Fitting a minibinder to a histidine phosphatase

The site on this histidine phosphatase family protein from Actinomycetota poses a problem of mixed chemistry. Acidic side chains lie near a cluster of arginines and histidines, with nonpolar rings among them. A binder that covers such a surface displaces water from charged groups, and has to repay that cost through packing, hydrogen bonds and salt bridges.

The target sequence is: MPLYLVRHAKAGSRHDFDGDDRDRPLTNSGRKQAAVLAERLSAVTPTVILSSPYLRCVETVEPLAIAIAAQVQTDERLAEFLESSSATGLARLLDVLRQLPDRAVVCSHGDVIPAIVESLADQGMRIDGTPQWGKASVWVLDRDDKQFVSARSWAPPVID

The starting minibinder, 63 residues long, is: SMTFEEIKEFVRDFYREHRDKLSKAELEARFKELLEDIEYESDRRLAFALFMAYVQDGDPDDL

Folding the sequences together gives this model.
Amino acid sequence: MPLYLVRHAKAGSRHDFDGDDRDRPLTNSGRKQAAVLAERLSAVTPTVILSSPYLRCVETVEPLAIAIAAQVQTDERLAEFLESSSATGLARLLDVLRQLPDRAVVCSHGDVIPAIVESLADQGMRIDGTPQWGKASVWVLDRDDKQFVSARSWAPPVID
Amino acid sequence: SMTFEEIKEFVRDFYREHRDKLSKAELEARFKELLEDIEYESDRRLAFALFMAYVQDGDPDDL
């Protein structure tokens, strides 16, 4: 039964934002992407919604949480690479993913998700199809008895 | 092998140096050539994944 890794939706330029980056919100386009993700991911019957505590990540999965009457749970380990990453931090994050229930939805960042996927590929996970890394993309990680065996990705929702 | 931070900086330095000079297609083609300078296949794959994550949405400065 798979896990779903979500890169947060469009949040605008960091250079144009005058505040703590943790508080940088989704754009209007990003909010539309989040609404589409809620429709797509509701269909897979999520068991838990885990997110980086950064507002843009929480906002990306909040429409899903509302749609399935769940709460977004935050975890700082999903943001650790954004500020200063380490091999130890990645190993802890992979342990978190291994222990998650089936059909967990996990929202994180554009450098964290490639680190996860490519590290699992180095351990033997097969990657199927053309990888999608864009904002609001979804990686579907298939597990067999807590081992990640294959992954594929969904393209970001197209808005406009 | 490279650390994750070394790979991330490699990608960001390339992108920042060339983004104003090259189209997205030219950036991708040039970056693929530069990947040959990286010794290990796993490091090359991660570098390319991060490159695509930084550039594919037309918002090249941030995640």

All structures and binding outcomes here are computational estimates, and none has been measured.

From the binder's first helix, Phe4 and Lys8 reach target Asp111. Its third helix runs from target Asp122, Glu118 and Pro114 to the loop holding Trp133 and Lys135, then gives way to a short tail. Each round makes several mutations in the running best, which at first is the starting design. Mutations are always in the binder.

Round 1. Do arginine 45 to methionine, leucine 50 to phenylalanine and aspartate 61 to serine raise, lower or preserve binding?

Prediction: They lower it sharply. The variant cannot be placed reliably, so only the old contacts offer clues. Methionine cannot reproduce the salt bridges from Arg45 to target Glu118 and Asp122, and phenylalanine may fit poorly where Leu50 meets target Asp111 and Pro114.

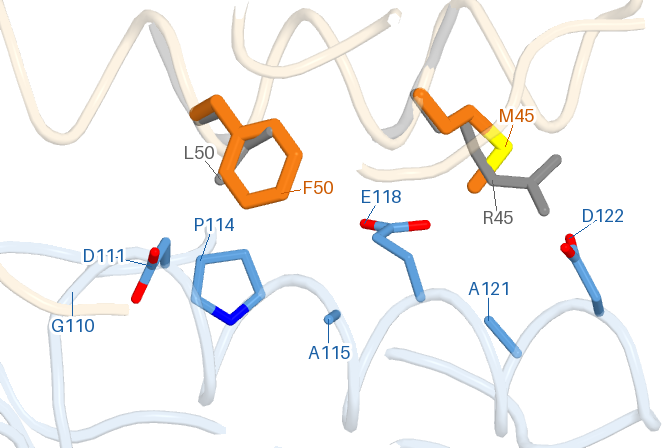
Arginine 45 to methionine and leucine 50 to phenylalanine are overlaid on the earlier pose, with old side chains gray, new ones orange, and target residues including Pro114, Glu118 and Asp122 blue. Only one of the repeated predictions is pictured each time, with dashes for its possible hydrogen bonds; the text goes by what most predictions agree on, which may be fewer bonds.

Round 2. Are leucine 50 to glutamine, tyrosine 54 to isoleucine and aspartate 57 to leucine enhancing, neutral or detrimental for affinity?

Prediction: Strongly detrimental. No dependable complex emerges. Glutamine puts a polar group where Leu50 rests on target Pro114, while leucine lacks the side-chain oxygen with which Asp57 hydrogen bonds to the backbone of target Lys135. Either could contribute.

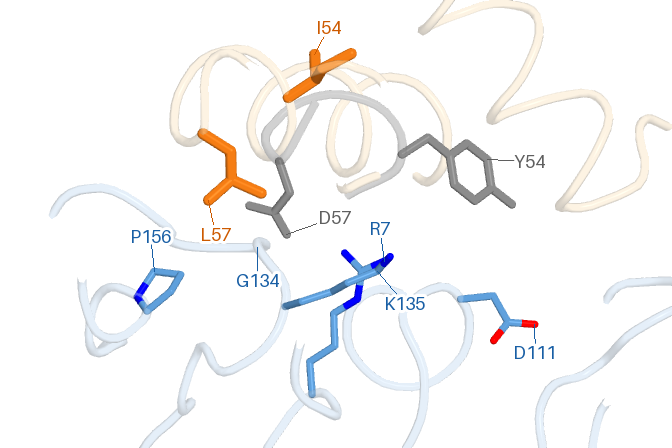
Aspartate 57 to leucine and tyrosine 54 to isoleucine, with target Arg7, Asp111 and Lys135.

Round 3. Do serine 42 to lysine, glutamine 56 to histidine and aspartate 61 to serine rate as positive, negative or null for affinity?

Prediction: Null, most likely. Lys42 makes fuller contact with target Asp122, His56 gives up a hydrogen bond to the backbone of target Trp133, and Ser61 only grazes target His15. These changes may be minor or may cancel, and they are not kept.

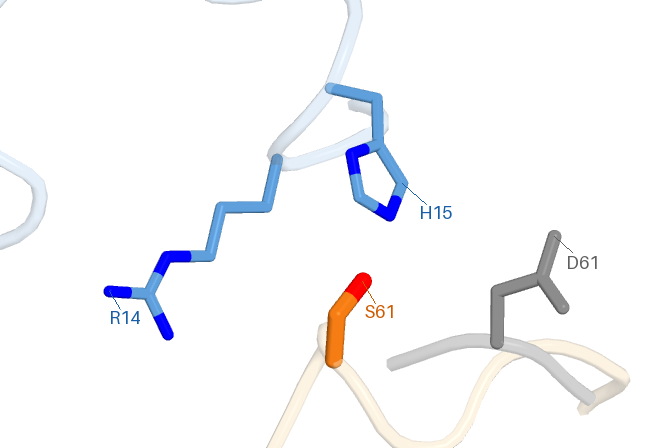
Aspartate 61 to serine beside target Arg14 and His15, with the old binder overlaid on the new pose.

Round 4. What happens to binding with lysine 8 to histidine, alanine 49 to threonine and tyrosine 54 to lysine?

Prediction: It falls steeply. His8 touches target Leu82 in place of the salt bridge to target Asp111, which also loses contact with binder Leu50. Thr49 gains a hydrogen bond to target Glu118 and the tail gains backbone bonds, but binder Asp62 approaches the like charge of target Glu80. New hydrogen bonds apparently need not outweigh poorer charge pairing or fit.

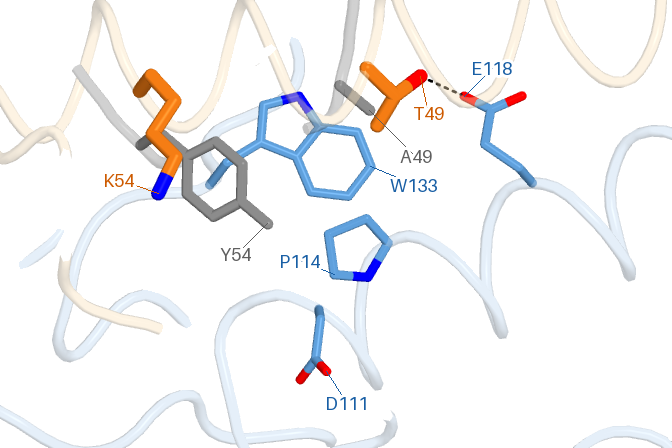
Alanine 49 to threonine and tyrosine 54 to lysine, with target Pro114, Glu118 and Trp133.

Round 5. How would you classify the effect on affinity of alanine 49 to leucine, aspartate 57 to leucine and aspartate 61 to lysine?

Prediction: Highly detrimental. The binder's position becomes uncertain. Ala49 sits against target Trp133, where leucine may be too bulky, and Leu57 again cannot supply a side-chain hydrogen bond to target Lys135.

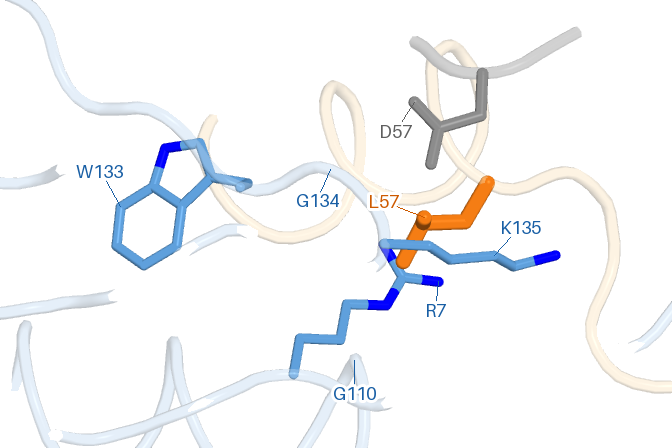
Aspartate 57 to leucine, overlaid on the earlier pose near target Trp133, Gly134 and Lys135.

Round 6. Is the combination of leucine 46 to glutamine, alanine 49 to methionine and alanine 53 to serine positive, negative or null?

Prediction: Very negative, most likely. There is no trustworthy arrangement to inspect. Leu46 and Ala49 originally present a compact nonpolar face to target Pro114, Glu118 and Trp133, and added polarity and bulk plausibly spoil it.

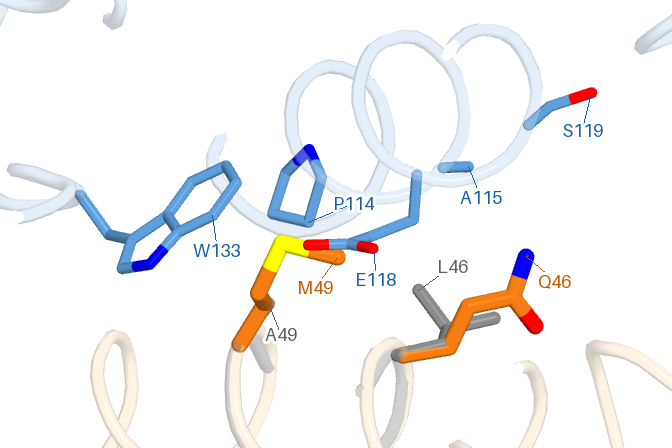
Alanine 49 to methionine and leucine 46 to glutamine, overlaid on the earlier pose near target Pro114, Glu118 and Trp133.

Round 7. Does binding rise, fall or hold with glutamate 5 to leucine, leucine 46 to histidine and leucine 63 to tyrosine?

Prediction: It falls. Leu5 loses the hydrogen bond to target Ser85. His46 shifts from target Pro114 to Ala115, and binder Leu50 leaves that proline too, while Tyr63 merely brushes the target around Gly110. The interface seems to loosen in several places.

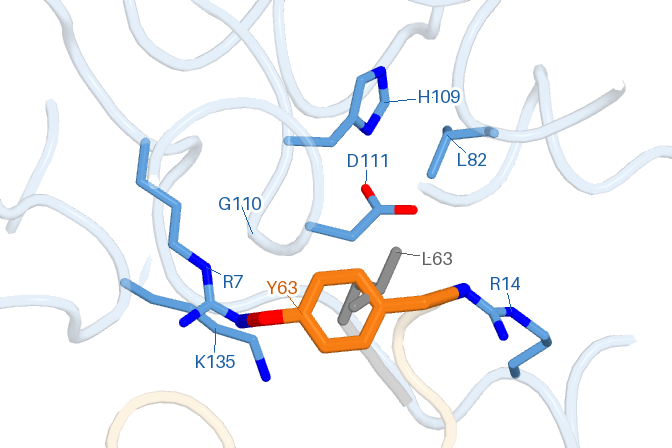
Leucine 63 to tyrosine, with target Arg7, Arg14, His109 and Gly110.

Round 8. Are phenylalanine 4 to serine, leucine 46 to valine and leucine 63 to tyrosine enhancing, neutral or detrimental?

Prediction: Detrimental, by a wide margin. The Phe4 ring spans target Phe81, Ser85, Asp111 and Ala115, of which serine reaches only Ser85. Val46 falls short of target Pro114, and Tyr63 moves to target Glu80. Lost packing is a likely cause, perhaps compounded by binder Glu5 losing its hydrogen bond.

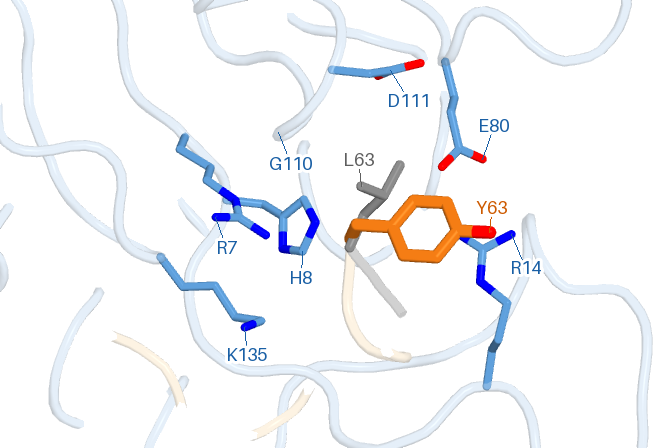
Leucine 63 to tyrosine, with target His8, Glu80 and Gly110.

Round 9. How do arginine 45 to valine, glutamine 56 to valine and aspartate 57 to glutamate rate for affinity?

Prediction: Strongly negative, most likely. The variant finds no convincing placement. As in round 1, the charge facing target Glu118 and Asp122 is gone. Replacing Gln56 is tolerated in round 3, which casts more suspicion on losing Arg45, though Val56 and the longer Glu57 cannot be cleared.

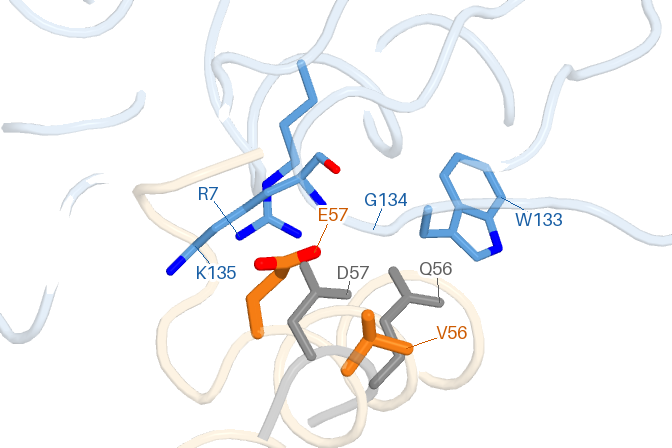
Aspartate 57 to glutamate and glutamine 56 to valine, overlaid on the earlier pose near target Trp133 and Lys135.

Round 10. Do phenylalanine 4 to arginine, alanine 29 to arginine and glutamine 56 to methionine raise, lower or preserve binding?

Prediction: They lower it. Arg4 lies against target Leu90, abandoning the patch that the ring covers, and forms no salt bridge with target Asp111. Met56 loses the bond to target Trp133. Arg29 makes no lasting contact, so the other mutations are likelier causes.

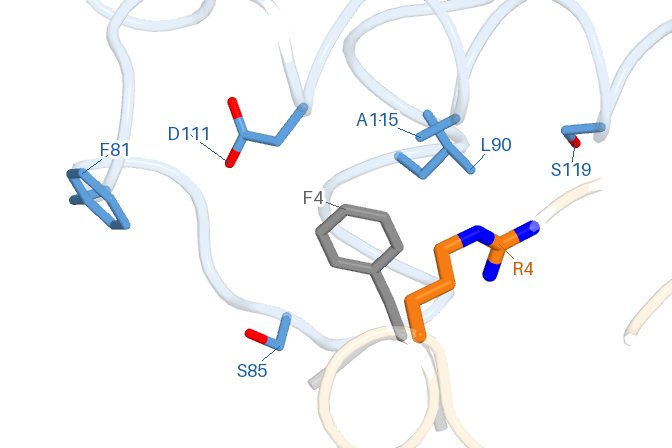
Phenylalanine 4 to arginine, with target Phe81, Leu90, Asp111 and Ala115.

Round 11. Is the effect of leucine 34 to lysine, aspartate 57 to glycine and leucine 63 to valine enhancing, neutral or detrimental?

Prediction: Enhancing. Where Leu63 simply rests on target Gly110, Val63 uses its backbone to hydrogen bond with target His8, His109 and Gly110, and also touches Asp111. Gly57 bonds to target Lys135 through its own backbone, while Lys34 stays off the interface. Smaller side chains may let the tail settle closer, though no mutation is tested alone. All three carry forward in the new running best.

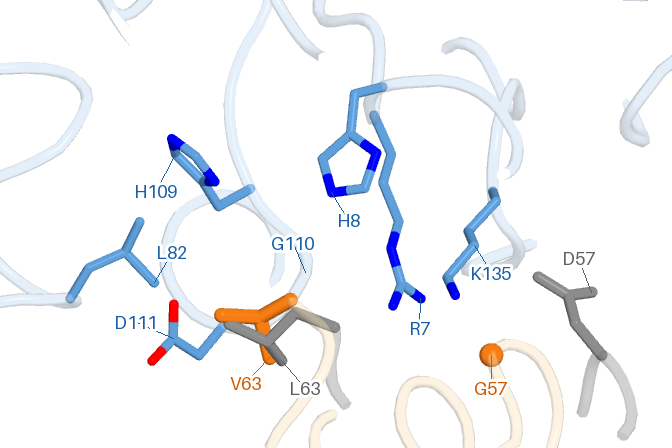
Leucine 63 to valine and aspartate 57 to glycine, with target His8, His109, Gly110 and Lys135.

Round 12. Are methionine 52 to leucine, aspartate 59 to glutamate and valine 63 to isoleucine positive, negative or null for affinity?

Prediction: Negative, most likely. Leu52 gains packing against target Trp133, binder Asp62 gains a bond to the backbone of target Arg14, and Glu59 remains peripheral. Ile63, however, loses the backbone pairing with target Gly110, suggesting that even one extra carbon can disturb the tail.

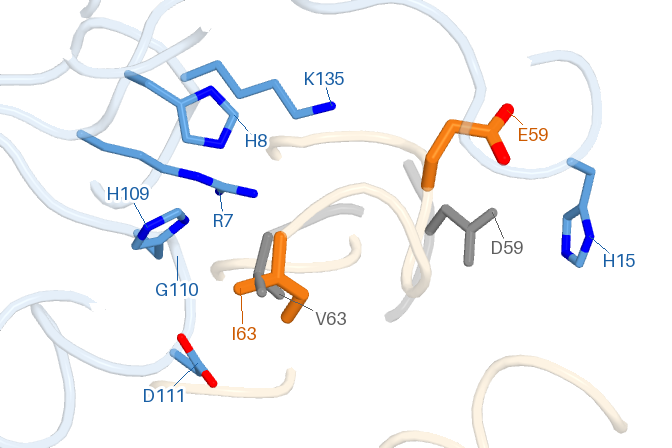
Valine 63 to isoleucine and aspartate 59 to glutamate, with target His15, His109, Gly110 and Lys135.

Round 13. What do phenylalanine 4 to serine, glutamate 5 to arginine and aspartate 61 to serine do to binding?

Prediction: They lower it greatly. Ser4 scarcely reaches target Phe81, and Arg5 drops the hydrogen bond to target Ser85. Ser61 keeps a backbone bond to target Arg14, so the trouble probably lies in the binder's first helix.

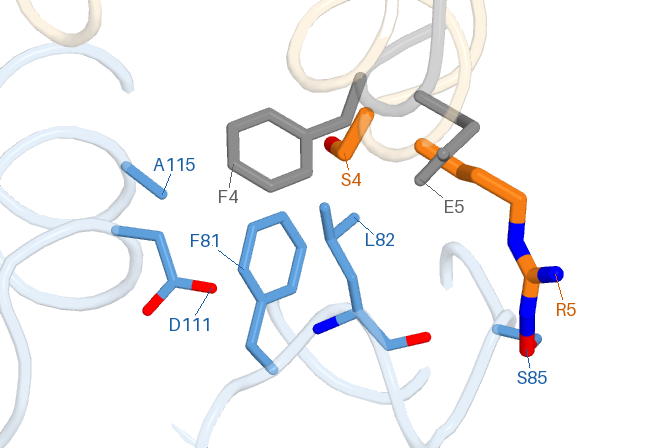
Phenylalanine 4 to serine and glutamate 5 to arginine, with target Phe81, Ser85 and Asp111.

Round 14. How should phenylalanine 4 to glutamine, leucine 50 to asparagine and aspartate 62 to glutamine be classified?

Prediction: Severely detrimental. The model cannot settle on a binding mode. Polar amides replace the nonpolar side chains around target Asp111, and neutral Gln62 cannot keep the salt bridges that Asp62 makes with target Arg24 and Lys135 in the running best. Both packing and charge pairing probably suffer.

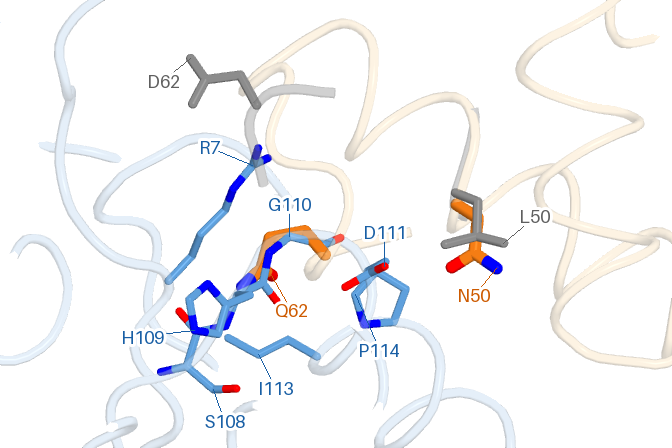
Aspartate 62 to glutamine and leucine 50 to asparagine, overlaid on the earlier pose near target Arg7, Asp111 and Pro114.

Round 15. Do glycine 57 to aspartate, aspartate 61 to glutamate and aspartate 62 to tyrosine rate as positive, negative or null?

Prediction: Negative, most likely. Restored Asp57 forms a salt bridge with target Arg7, but binder Ala53 loses its backbone bond to that arginine. Glu61 keeps the bond to target Arg14. Tyr62 forfeits the salt bridges to target Arg24 and Lys135, which may cost more than the new bridge returns.

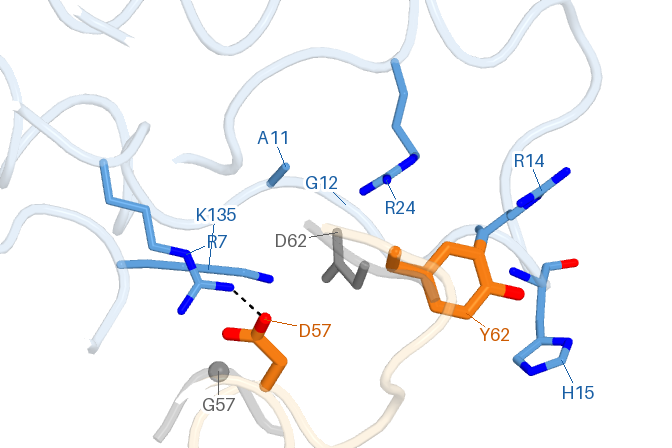
Aspartate 62 to tyrosine and glycine 57 to aspartate, with target Arg7, Arg24 and Lys135.

Round 16. Is binding raised, lowered or preserved by phenylalanine 4 to tyrosine, serine 42 to asparagine and alanine 49 to leucine?

Prediction: Lowered, by a lot. The geometry is too uncertain to read. Leu49 may crowd target Glu118 and Trp133, and the added hydroxyl of Tyr4 could also be awkward to bury.

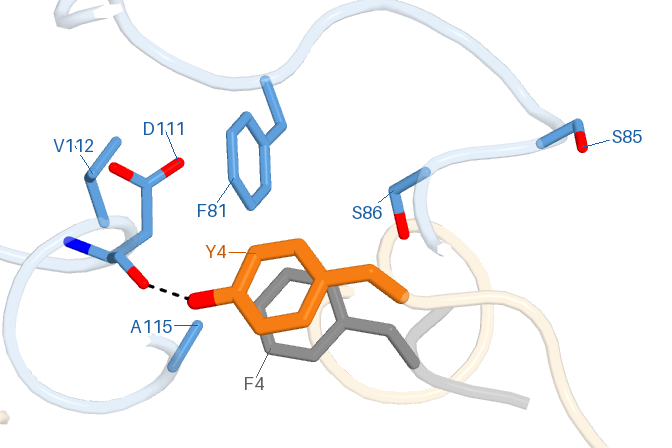
Phenylalanine 4 to tyrosine, with target Phe81, Ser85, Asp111 and Ala115.

Round 17. Are alanine 49 to arginine, methionine 52 to tryptophan and aspartate 62 to tryptophan enhancing, neutral or detrimental?

Prediction: Strongly detrimental. No reliable docking results. Every replacement is larger, so crowding near target Trp133 is plausible, and Trp62 removes the charge that pairs with target Arg24 and Lys135.

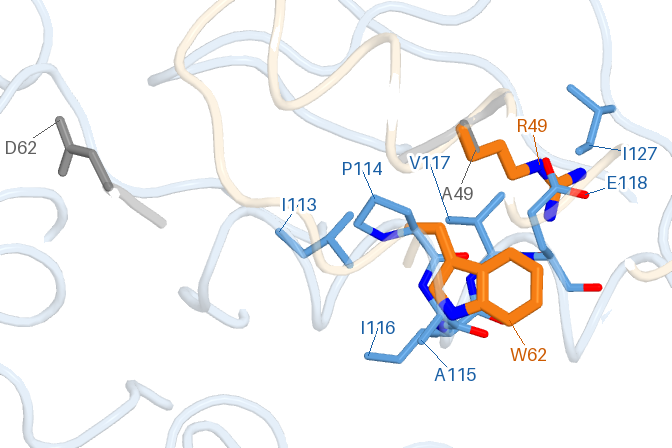
Alanine 49 to arginine and aspartate 62 to tryptophan, overlaid on the earlier pose with target Pro114, Val117 and Glu118.

Round 18. How would you rate alanine 49 to lysine, methionine 52 to isoleucine and glutamine 56 to methionine for affinity?

Prediction: Very negative, most likely. The complex is again poorly defined. Lysine could in principle pair with target Glu118, but position 49 seems to lack the room. Met56 also cannot make the hydrogen bonds that Gln56 offers the backbone of target Trp133 and Gly134.

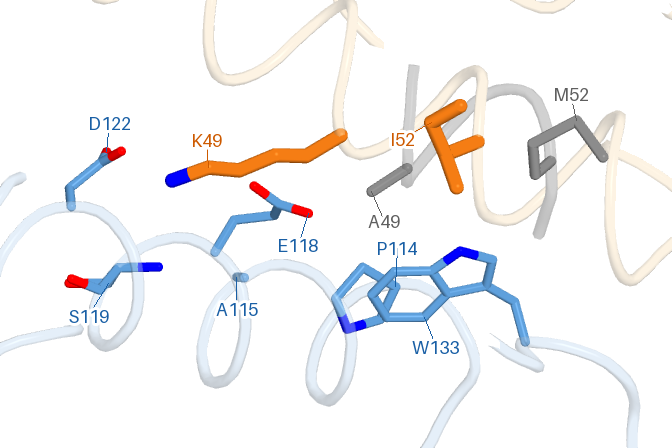
Alanine 49 to lysine and methionine 52 to isoleucine, with target Pro114, Glu118 and Trp133.

Round 19. Do glutamate 5 to glutamine, lysine 24 to proline and methionine 52 to glutamine raise, lower or preserve binding?

Prediction: They raise it. Met52 only skims target Trp133, whereas Gln52 both lies against it and hydrogen bonds to it. Gln5 lets go of target Ser85, and Pro24 has no steady contact. Gln52 is the most visible explanation, although its effect is not isolated. All three mutations are kept.

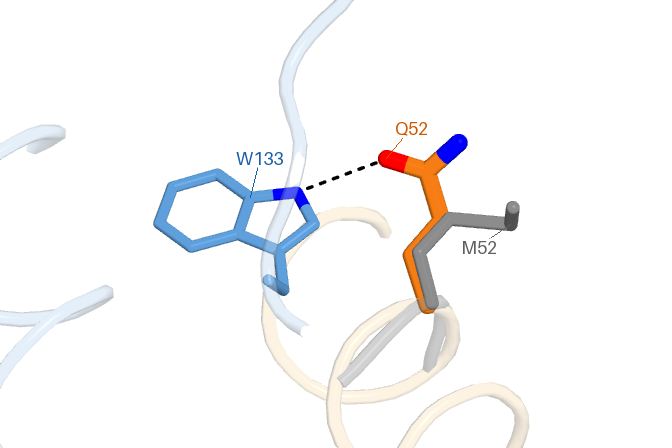
Methionine 52 to glutamine, beside target Trp133.

The round 19 design is the best overall and is predicted to bind far better than the start. It combines Lys34, Gly57 and Val63 from round 11 with Gln5, Pro24 and Gln52.

Its sequence is: SMTFQEIKEFVRDFYREHRDKLSPAELEARFKEKLEDIEYESDRRLAFALFQAYVQGGDPDDV

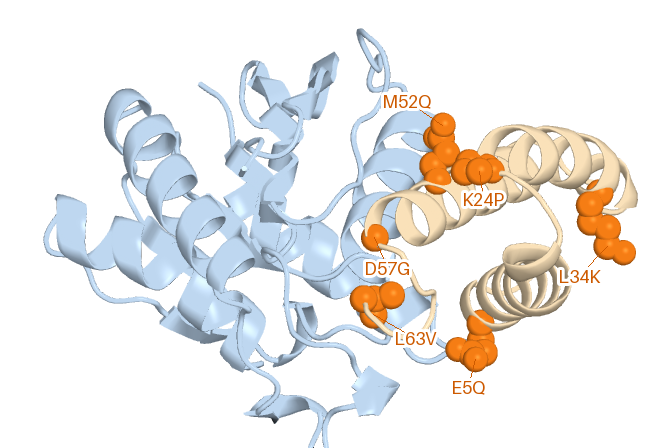
The whole final complex, with the target pale blue, the binder pale orange and side chains that differ from the start as orange spheres.

What does this target want from a binder? Because the mutations come in groups, each preference is an inference. The predictions favor a nonpolar core, with Phe4 against target Asp111 and Ala115, and Leu46 and Leu50 around target Pro114. They also favor a very small residue, Ala49, beside target Glu118 and Trp133: every variant with something larger there fares far worse, whatever its chemistry.

Around that core they favor complementary charges: Lys8 for target Asp111, Arg45 for target Asp122, and Asp62 for target Arg24 and Lys135. Near target Trp133, they favor side chains that can both pack and hydrogen bond, as Gln52 and Gln56 do, although position 56 shows some tolerance. Toward the tail they favor compact Ala53, Gly57 and Val63, whose backbones bond to target Arg7, Lys135, and His8 and Gly110, respectively.

The predictions argue against enlarging binder position 49, making the core polar or changing its shape, removing the paired charges, and ending the tail with a side chain bulkier than valine.